Scientist: We have a nanobody against a bacterial DUF86 domain-containing protein, with residues numbered sequentially along each chain.

Target: MTSRIREKIIADRTSWIRQMISGIKALPQDTMDVFTSDPRTVAAAESYLRRGLEALMDIGRHVLAKGFSKVVSEYKDIPVKLRESGVLKEADATIMRELAGYRNRMVHFYDEISTEELYDISTKQLGDIDQVLNAILQWVQTHPEFIEKD

Starting nanobody: QVQLVESGGGLVQAGGSLRLSCAASRRISDFFFMAWFRQAPGKEREFVAKIREATDSTTYGDSVKGRFTISRDKGKNTVYLQMDSLKPEDTAVYYCAAGDIPSPLVKEEEFDYWGQGTQVTVSS

Computed backbone of the complex, before any changes:
Amino acid sequence: MTSRIREKIIADRTSWIRQMISGIKALPQDTMDVFTSDPRTVAAAESYLRRGLEALMDIGRHVLAKGFSKVVSEYKDIPVKLRESGVLKEADATIMRELAGYRNRMVHFYDEISTEELYDISTKQLGDIDQVLNAILQWVQTHPEFIEKD
Amino acid sequence: QVQLVESGGGLVQAGGSLRLSCAASRRISDFFFMAWFRQAPGKEREFVAKIREATDSTTYGDSVKGRFTISRDKGKNTVYLQMDSLKPEDTAVYYCAAGDIPSPLVKEEEFDYWGQGTQVTVSS
Repeated sequence: MTSRIREKIIADRTSWIRQMISGIKALPQDTMDVFTSDPRTVAAAESYLRRGLEALMDIGRHVLAKGFSKVVSEYKDIPVKLRESGVLKEADATIMRELAGYRNRMVHFYDEISTEELYDISTKQLGDIDQVLNAILQWVQTHPEFIEKD
Repeated sequence: QVQLVESGGGLVQAGGSLRLSCAASRRISDFFFMAWFRQAPGKEREFVAKIREATDSTTYGDSVKGRFTISRDKGKNTVYLQMDSLKPEDTAVYYCAAGDIPSPLVKEEEFDYWGQGTQVTVSS
């Protein structure tokens, strides 16, 4: 079986994640009151964050499937498997577990993330997404033997 | 079942120090975060301090910032609250709490497990 990671998929998802983060940062968010005064701002922040987190999880799933022949159905299992496979150090995997949890809360009606929570994530925690993403990208860059050649 | 047990409370004079401990029946590294809250008589429960597992970053309530320090010892499976420069206003029951669902906030409802509390009394 040819287990090869496709750089194009990683690059496309990376660009998407950065676009979603940029979209969040461009929203009115000087204060909690500003952020919540227009429900369209809150809806946009939720959408950008969820789509960015899903793309990050897709990168992790791709690395596991193509690099390690591991099929993972649940987002919460992706960071565990990435740590076990040596792609992520423990600290970055723990951060990714938190991010997977946030994404799951966004799609589960009974655990829905509040506007106050969304504001805090949007203004204080976007760096966590960059940290996990960059850790995966660094691993990919230093392991060319896993990468599909064109 | 997760159990959290606080200890180290007591009577102390204003300006003094006290160290609270919270022992957990589950590995503290398995929680997303742990925190201390307090409740004075006739008041709502108030956030004191939070430590995030992923980064060891800490957050403090405004009334205790600079005077209190949250820390942990994974080997002893214990979270601590070092309380310095104590004031009579710090008199309260202090509760340890742990979060098993990720949350950026410091509200009571974000914490899944709670200890029974330990009394701290600061005399003037």

How does it sit?

Colleague: These structures and binding effects are computed, not measured. The nanobody lies across a mostly helical, acid-rich surface. In CDR1, Phe32 rests on the target's Arg97 and Glu98. In CDR2, Arg52 forms salt bridges with target Glu98 and Asp128, and Ala54 meets target Thr94 and Ile95. CDR3 stretches from the target's Gly101, Tyr102 and Arg105 to its Glu116, Glu117 and Asp120.

Scientist: Classify E53L: affinity-enhancing, affinity-reducing or neutral?

Colleague: Predicted neutral. Glu53 in CDR2 only grazes the target's Thr94, and leucine makes no lasting contact, so little seems at stake. The starting design remains the current lead.

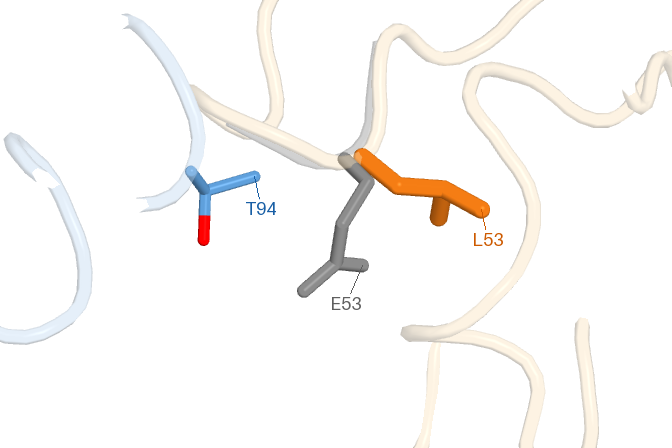
E53L beside target Thr94, with the old side chain gray, the new one orange and target residues blue. Each close-up shows one of several predicted models, with close polar atoms joined by dashes; some don't hold up in repeat predictions, and the text doesn't count them.

Scientist: Does F32S+A54L damage binding?

Colleague: It does; predicted binding suffers badly, and the mutant has no reliable pose. Serine may give up Phe32's broad contact with target Arg97 and Glu98, while leucine may crowd target Thr94 and Ile95. We can't apportion the blame.

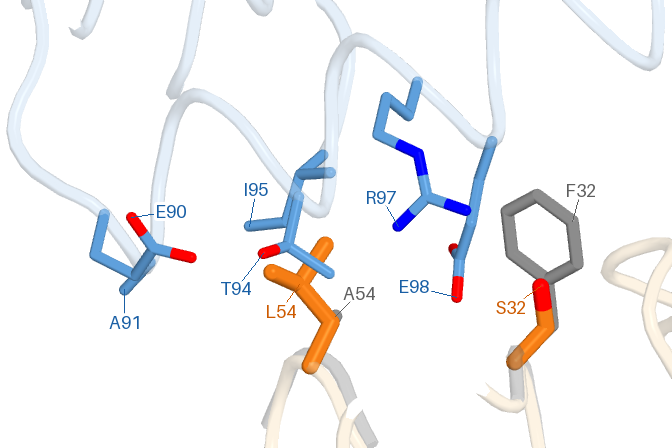
F32S+A54L laid onto the earlier pose, near target Thr94, Ile95, Arg97 and Glu98.

Scientist: Is L105R+K107A an improvement over the current lead?

Colleague: No, it's a predicted step backward, with an uncertain pose. In CDR3, Leu105 lies against target Glu116 and Glu117, and Lys107 pairs with Glu116. Arginine might seem suited to those acids, but evidently it doesn't make up for removing both side chains.

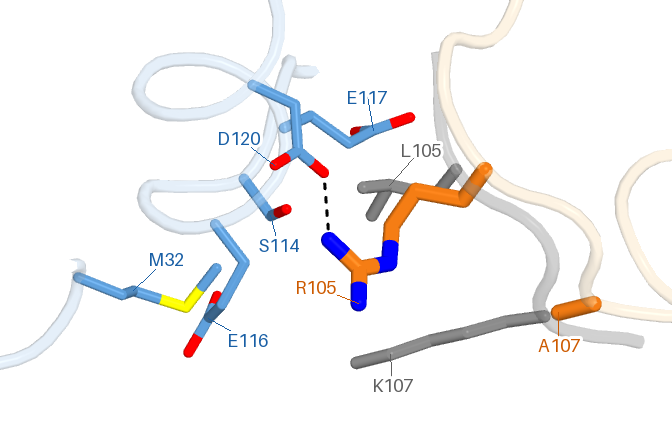
L105R+K107A near target Ser114, Glu116, Glu117 and Asp120.

Scientist: Your verdict on K107A alone: tighter, looser or the same?

Colleague: Looser, by prediction, and again without a trustworthy pose. Alanine cannot form the salt bridge to target Glu116, which probably helps anchor the loop. This mutation could account for the previous loss by itself.

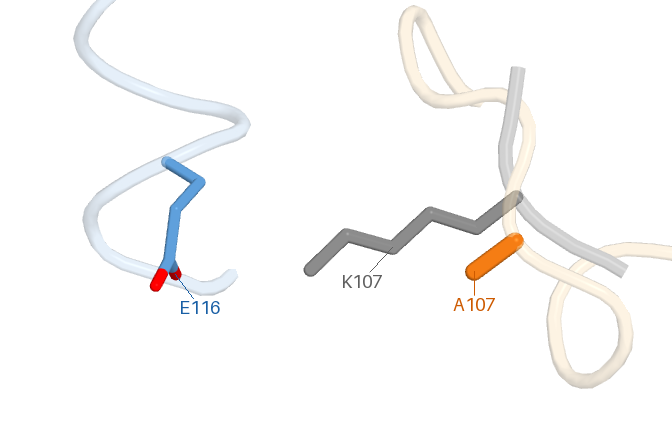
K107A beside target Glu116.

Scientist: Does P102Y do anything to binding?

Colleague: Yes, it's predicted to weaken it. Pro102 in CDR3 nestles against target Glu98, Gly101 and Tyr102, and its backbone hydrogen-bonds to target Arg105. The mutant's placement is unclear, but tyrosine is plausibly too large here and lacks proline's backbone rigidity.

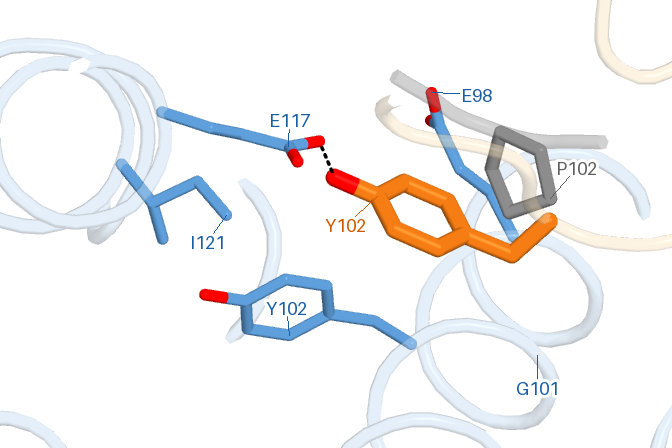
P102Y among target Glu98, Gly101, Tyr102, Glu117 and Ile121.

Scientist: How would you classify A54F+P102V?

Colleague: Strongly affinity-reducing in the predictions, with no dependable pose. Phenylalanine puts a large ring where alanine meets target Thr94 and Ile95, and valine removes the proline ring lying over target Gly101. Either could be responsible.

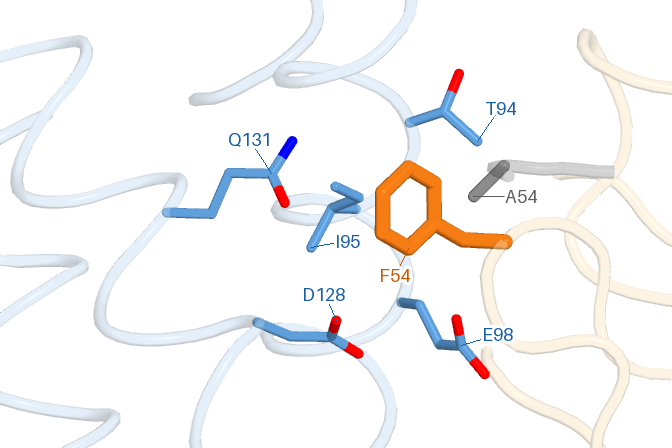
A54F near target Thr94, Ile95, Glu98 and Asp128.

Scientist: Does F32E hurt binding?

Colleague: It does; computed binding falls sharply, and no convincing pose emerges. Glutamate could in principle pair with target Arg97, but it removes the aromatic surface and brings a negative charge toward target Glu98. Both probably cost something.

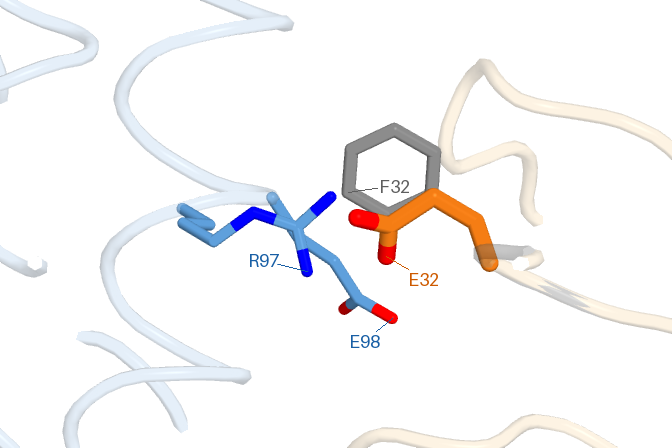
F32E laid onto the earlier pose, beside target Arg97 and Glu98.

Scientist: Does E53L+I101T improve on the current lead?

Colleague: Yes, it's a predicted improvement and becomes the current lead. Ile101 in CDR3 packs against target Arg105, whereas threonine only brushes it. Leu53 stays clear of the target, and Ala54 loses its contact with target Ile95. Since E53L alone is neutral, I101T is the likelier cause. A smaller, polar residue may suit the charged neighbor, though the contacts don't explain the gain.

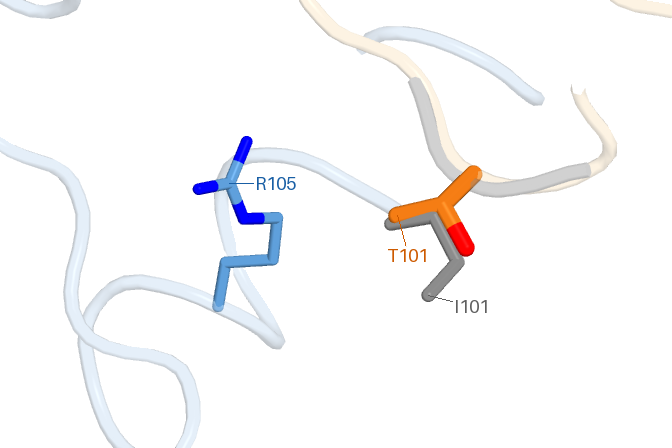
I101T beside target Arg105.

Scientist: Tighter, looser or the same for F33Y+R52Y+S103K?

Colleague: Predicted far looser, with no settled pose. Tyrosine cannot replace Arg52's salt bridges to target Glu98 and Asp128. Lysine replaces Ser103 in CDR3, which hydrogen-bonds to target Glu117, while Phe33 in CDR1 has no stable contact to lose. I suspect the missing salt bridges, but three mutations come together.

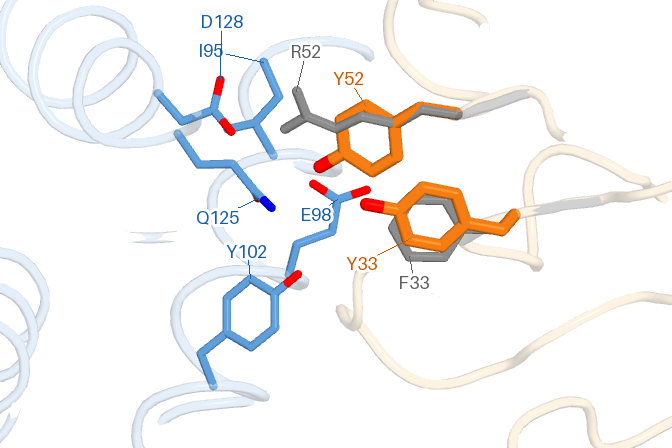
R52Y and F33Y laid onto the earlier pose, near target Glu98, Tyr102, Gln125 and Asp128.

Scientist: Does E110R affect binding at all?

Colleague: Yes, it greatly strengthens predicted binding, and this mutant is now the current lead. Glu110 in CDR3 sits near target Glu117, acid against acid. Arginine forms salt bridges with that residue and target Asp111. Turning repulsion into attraction apparently outweighs having target Arg105 close by.

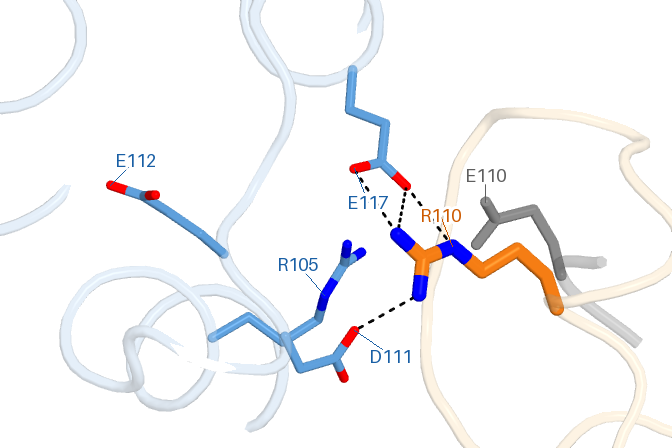
E110R near target Arg105, Asp111, Glu112 and Glu117.

Scientist: Which class does S29D+F33M+V106T fall into?

Colleague: Affinity-enhancing, as modelled, so all three carry forward into the current lead. Ser29 in CDR1 skims target Glu90, Thr94 and Arg97, while aspartate skims only Arg97. Neither position 33 nor CDR3 position 106 holds a contact before or after, and Pro104 loses its packing on target Ile121. Aspartate may suit the nearby arginine, but the contacts offer no clear explanation or way to assign credit.

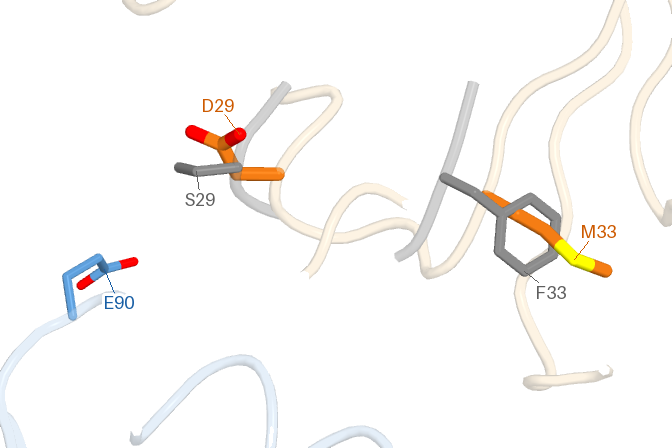
S29D and F33M, with target Glu90.

Scientist: Is D30K+P104L harmful to binding?

Colleague: It is; predicted binding suffers heavily. Position 30 in CDR1 keeps its backbone hydrogen bond to target Arg97, though lysine brings a like charge. Pro104 in CDR3 rests on target Tyr102, Glu117 and Asp120. Leucine instead makes backbone hydrogen bonds to the first two and packs against target Asp120, Ile121 and Gln125. Those contacts don't account for the loss; the charge reversal or altered loop shape might.

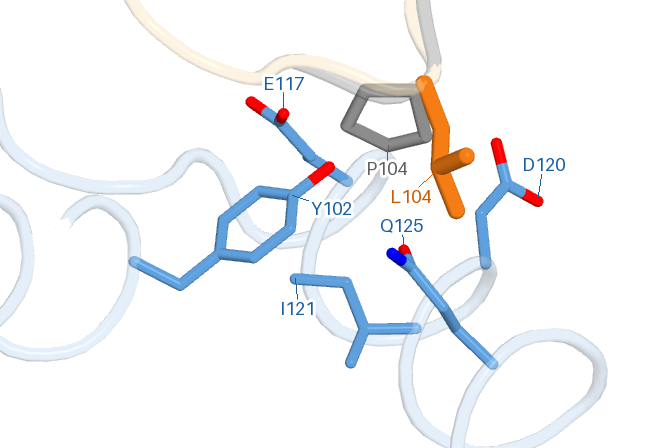
P104L among target Tyr102, Glu117, Asp120, Ile121 and Gln125.

Scientist: Is D29Q+R52K an advance on the current lead?

Colleague: No, it's a long step backward in the predictions. Gln29 gains a backbone hydrogen bond to target Arg97. Lys52 keeps the salt bridges to target Glu98 and Asp128 and adds a hydrogen bond to target Gln125. The contacts leave the drop unexplained. Arginine's broad, flat tip may span two acids better, or Asp29's charge may matter.

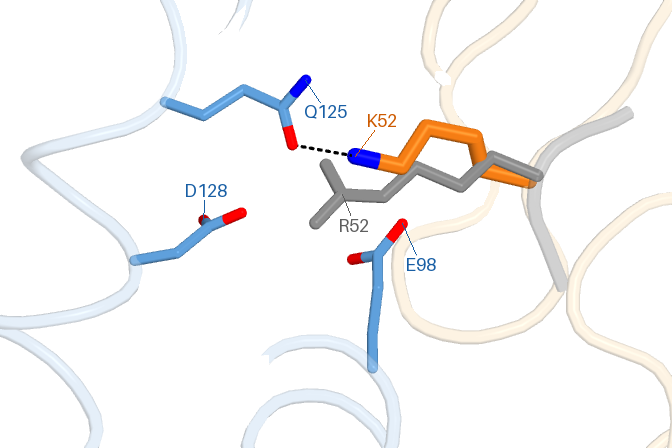
R52K near target Glu98, Gln125 and Asp128.

Scientist: What's the verdict on F32L+T101V?

Colleague: Looser, as computed. Leu32 still lies on target Arg97 and Glu98, and Val101 meets target Arg105 as threonine does by this stage. With the partners unchanged, the cause may be the missing aromatic ring, the missing hydroxyl or both.

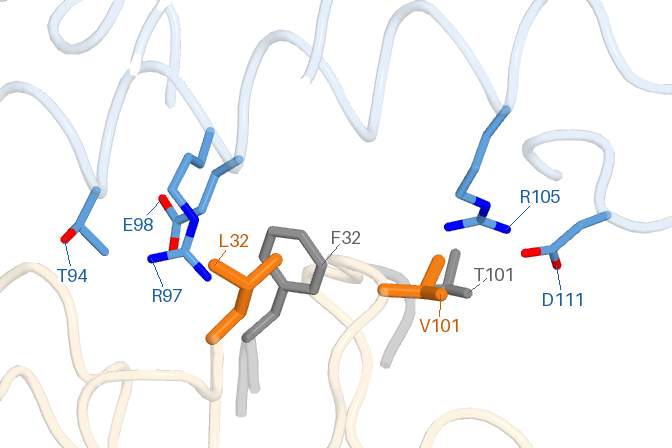
F32L+T101V near target Thr94, Arg97, Glu98, Arg105 and Asp111.

Scientist: Does E109S make any difference?

Colleague: Not really, it's predicted neutral, so Glu109 stays. Neither side chain at this CDR3 position engages the target. Removing an acid seems to achieve little when it has no close partner.

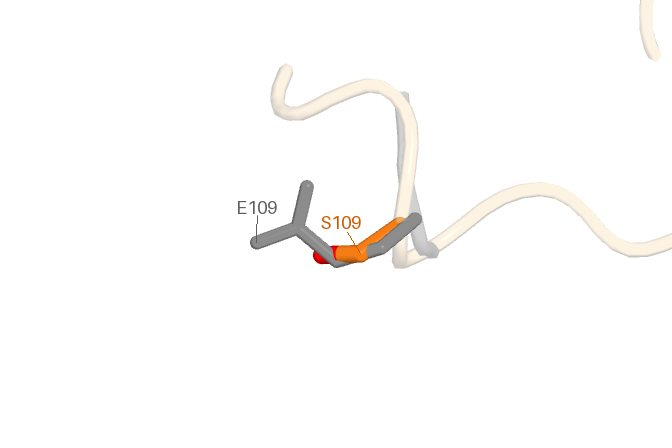
E109S, with no target residue close enough to draw.

Scientist: And how do you classify D100S?

Colleague: Neutral in the predictions, leaving the current lead unchanged. Asp100 in CDR3 makes no sustained contact with the target, and neither does serine, which probably explains the indifference.

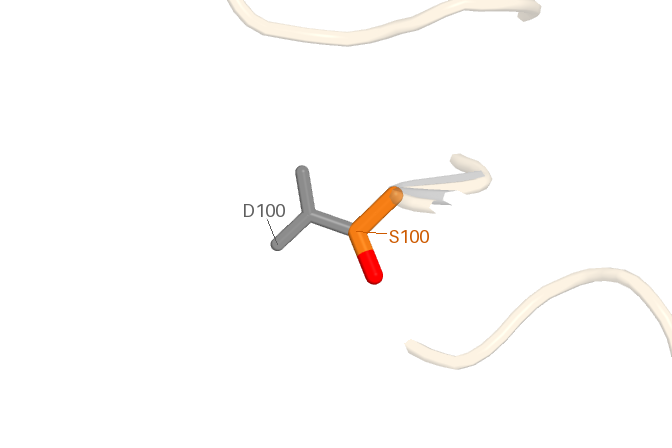
D100S, with no target residue near enough to show.

Scientist: Does P104I impair binding?

Colleague: It doesn't; predicted binding is stable, and the current lead keeps proline. Isoleucine has a backbone NH, which proline lacks, and its backbone hydrogen-bonds to target Tyr102 and Glu117. It packs on target Glu117 and Asp120 and extends to Ile121, Lys124 and Gln125. However, Asp30 loses its hydrogen bond to target Arg97, and Arg110 its salt bridge to target Glu117. Gains and losses may cancel.

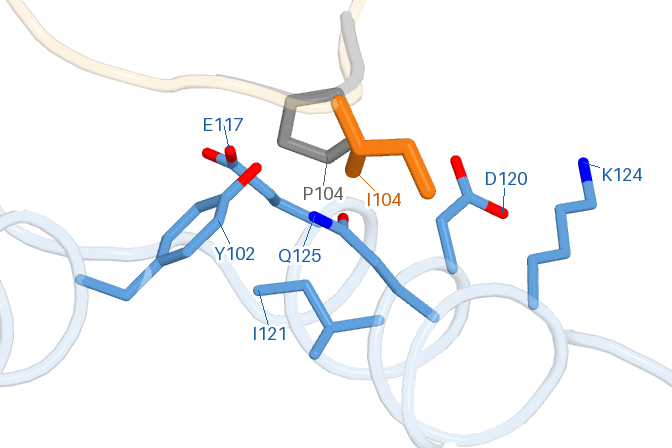
P104I among target Tyr102, Glu117, Asp120, Ile121, Lys124 and Gln125.

Scientist: Which design comes out best overall?

Colleague: The one carrying S29D+F33M+E53L+I101T+V106T+E110R. It has a confidently modelled interface and is predicted to bind far better than the start.

Final nanobody: QVQLVESGGGLVQAGGSLRLSCAASRRIDDFFMMAWFRQAPGKEREFVAKIRLATDSTTYGDSVKGRFTISRDKGKNTVYLQMDSLKPEDTAVYYCAAGDTPSPLTKEERFDYWGQGTQVTVSS

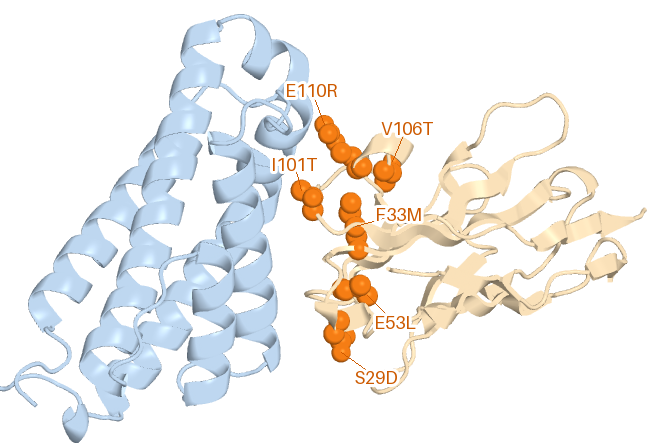
The whole final complex, with the target pale blue, the nanobody pale orange and side chains that differ from the start as orange spheres.

Scientist: So what does this target want from a binder?

Colleague: The predictions favor positive charges placed directly against its acids: Arg52 at target Glu98 and Asp128, Lys107 at target Glu116, and Arg110 at target Glu117. They favor aromatic Phe32 over target Arg97 and Glu98, compact Pro102 over target Gly101, and probably polar Thr101 beside target Arg105. Small Ala54, hydrogen-bonding Ser103 and nonpolar Leu105 are worth keeping, though they are only ever changed alongside other residues. Position 104 accepts proline or isoleucine, and positions 53, 100 and 109 tolerate the substitutions tried.

The predictions argue against acids at 32 or 110, bulk at 102 and removing the charge at 107. Less certainly, they discourage enlarging Ala54 or replacing Arg52, even with lysine. Extra contacts alone are a poor guide to what this surface favors.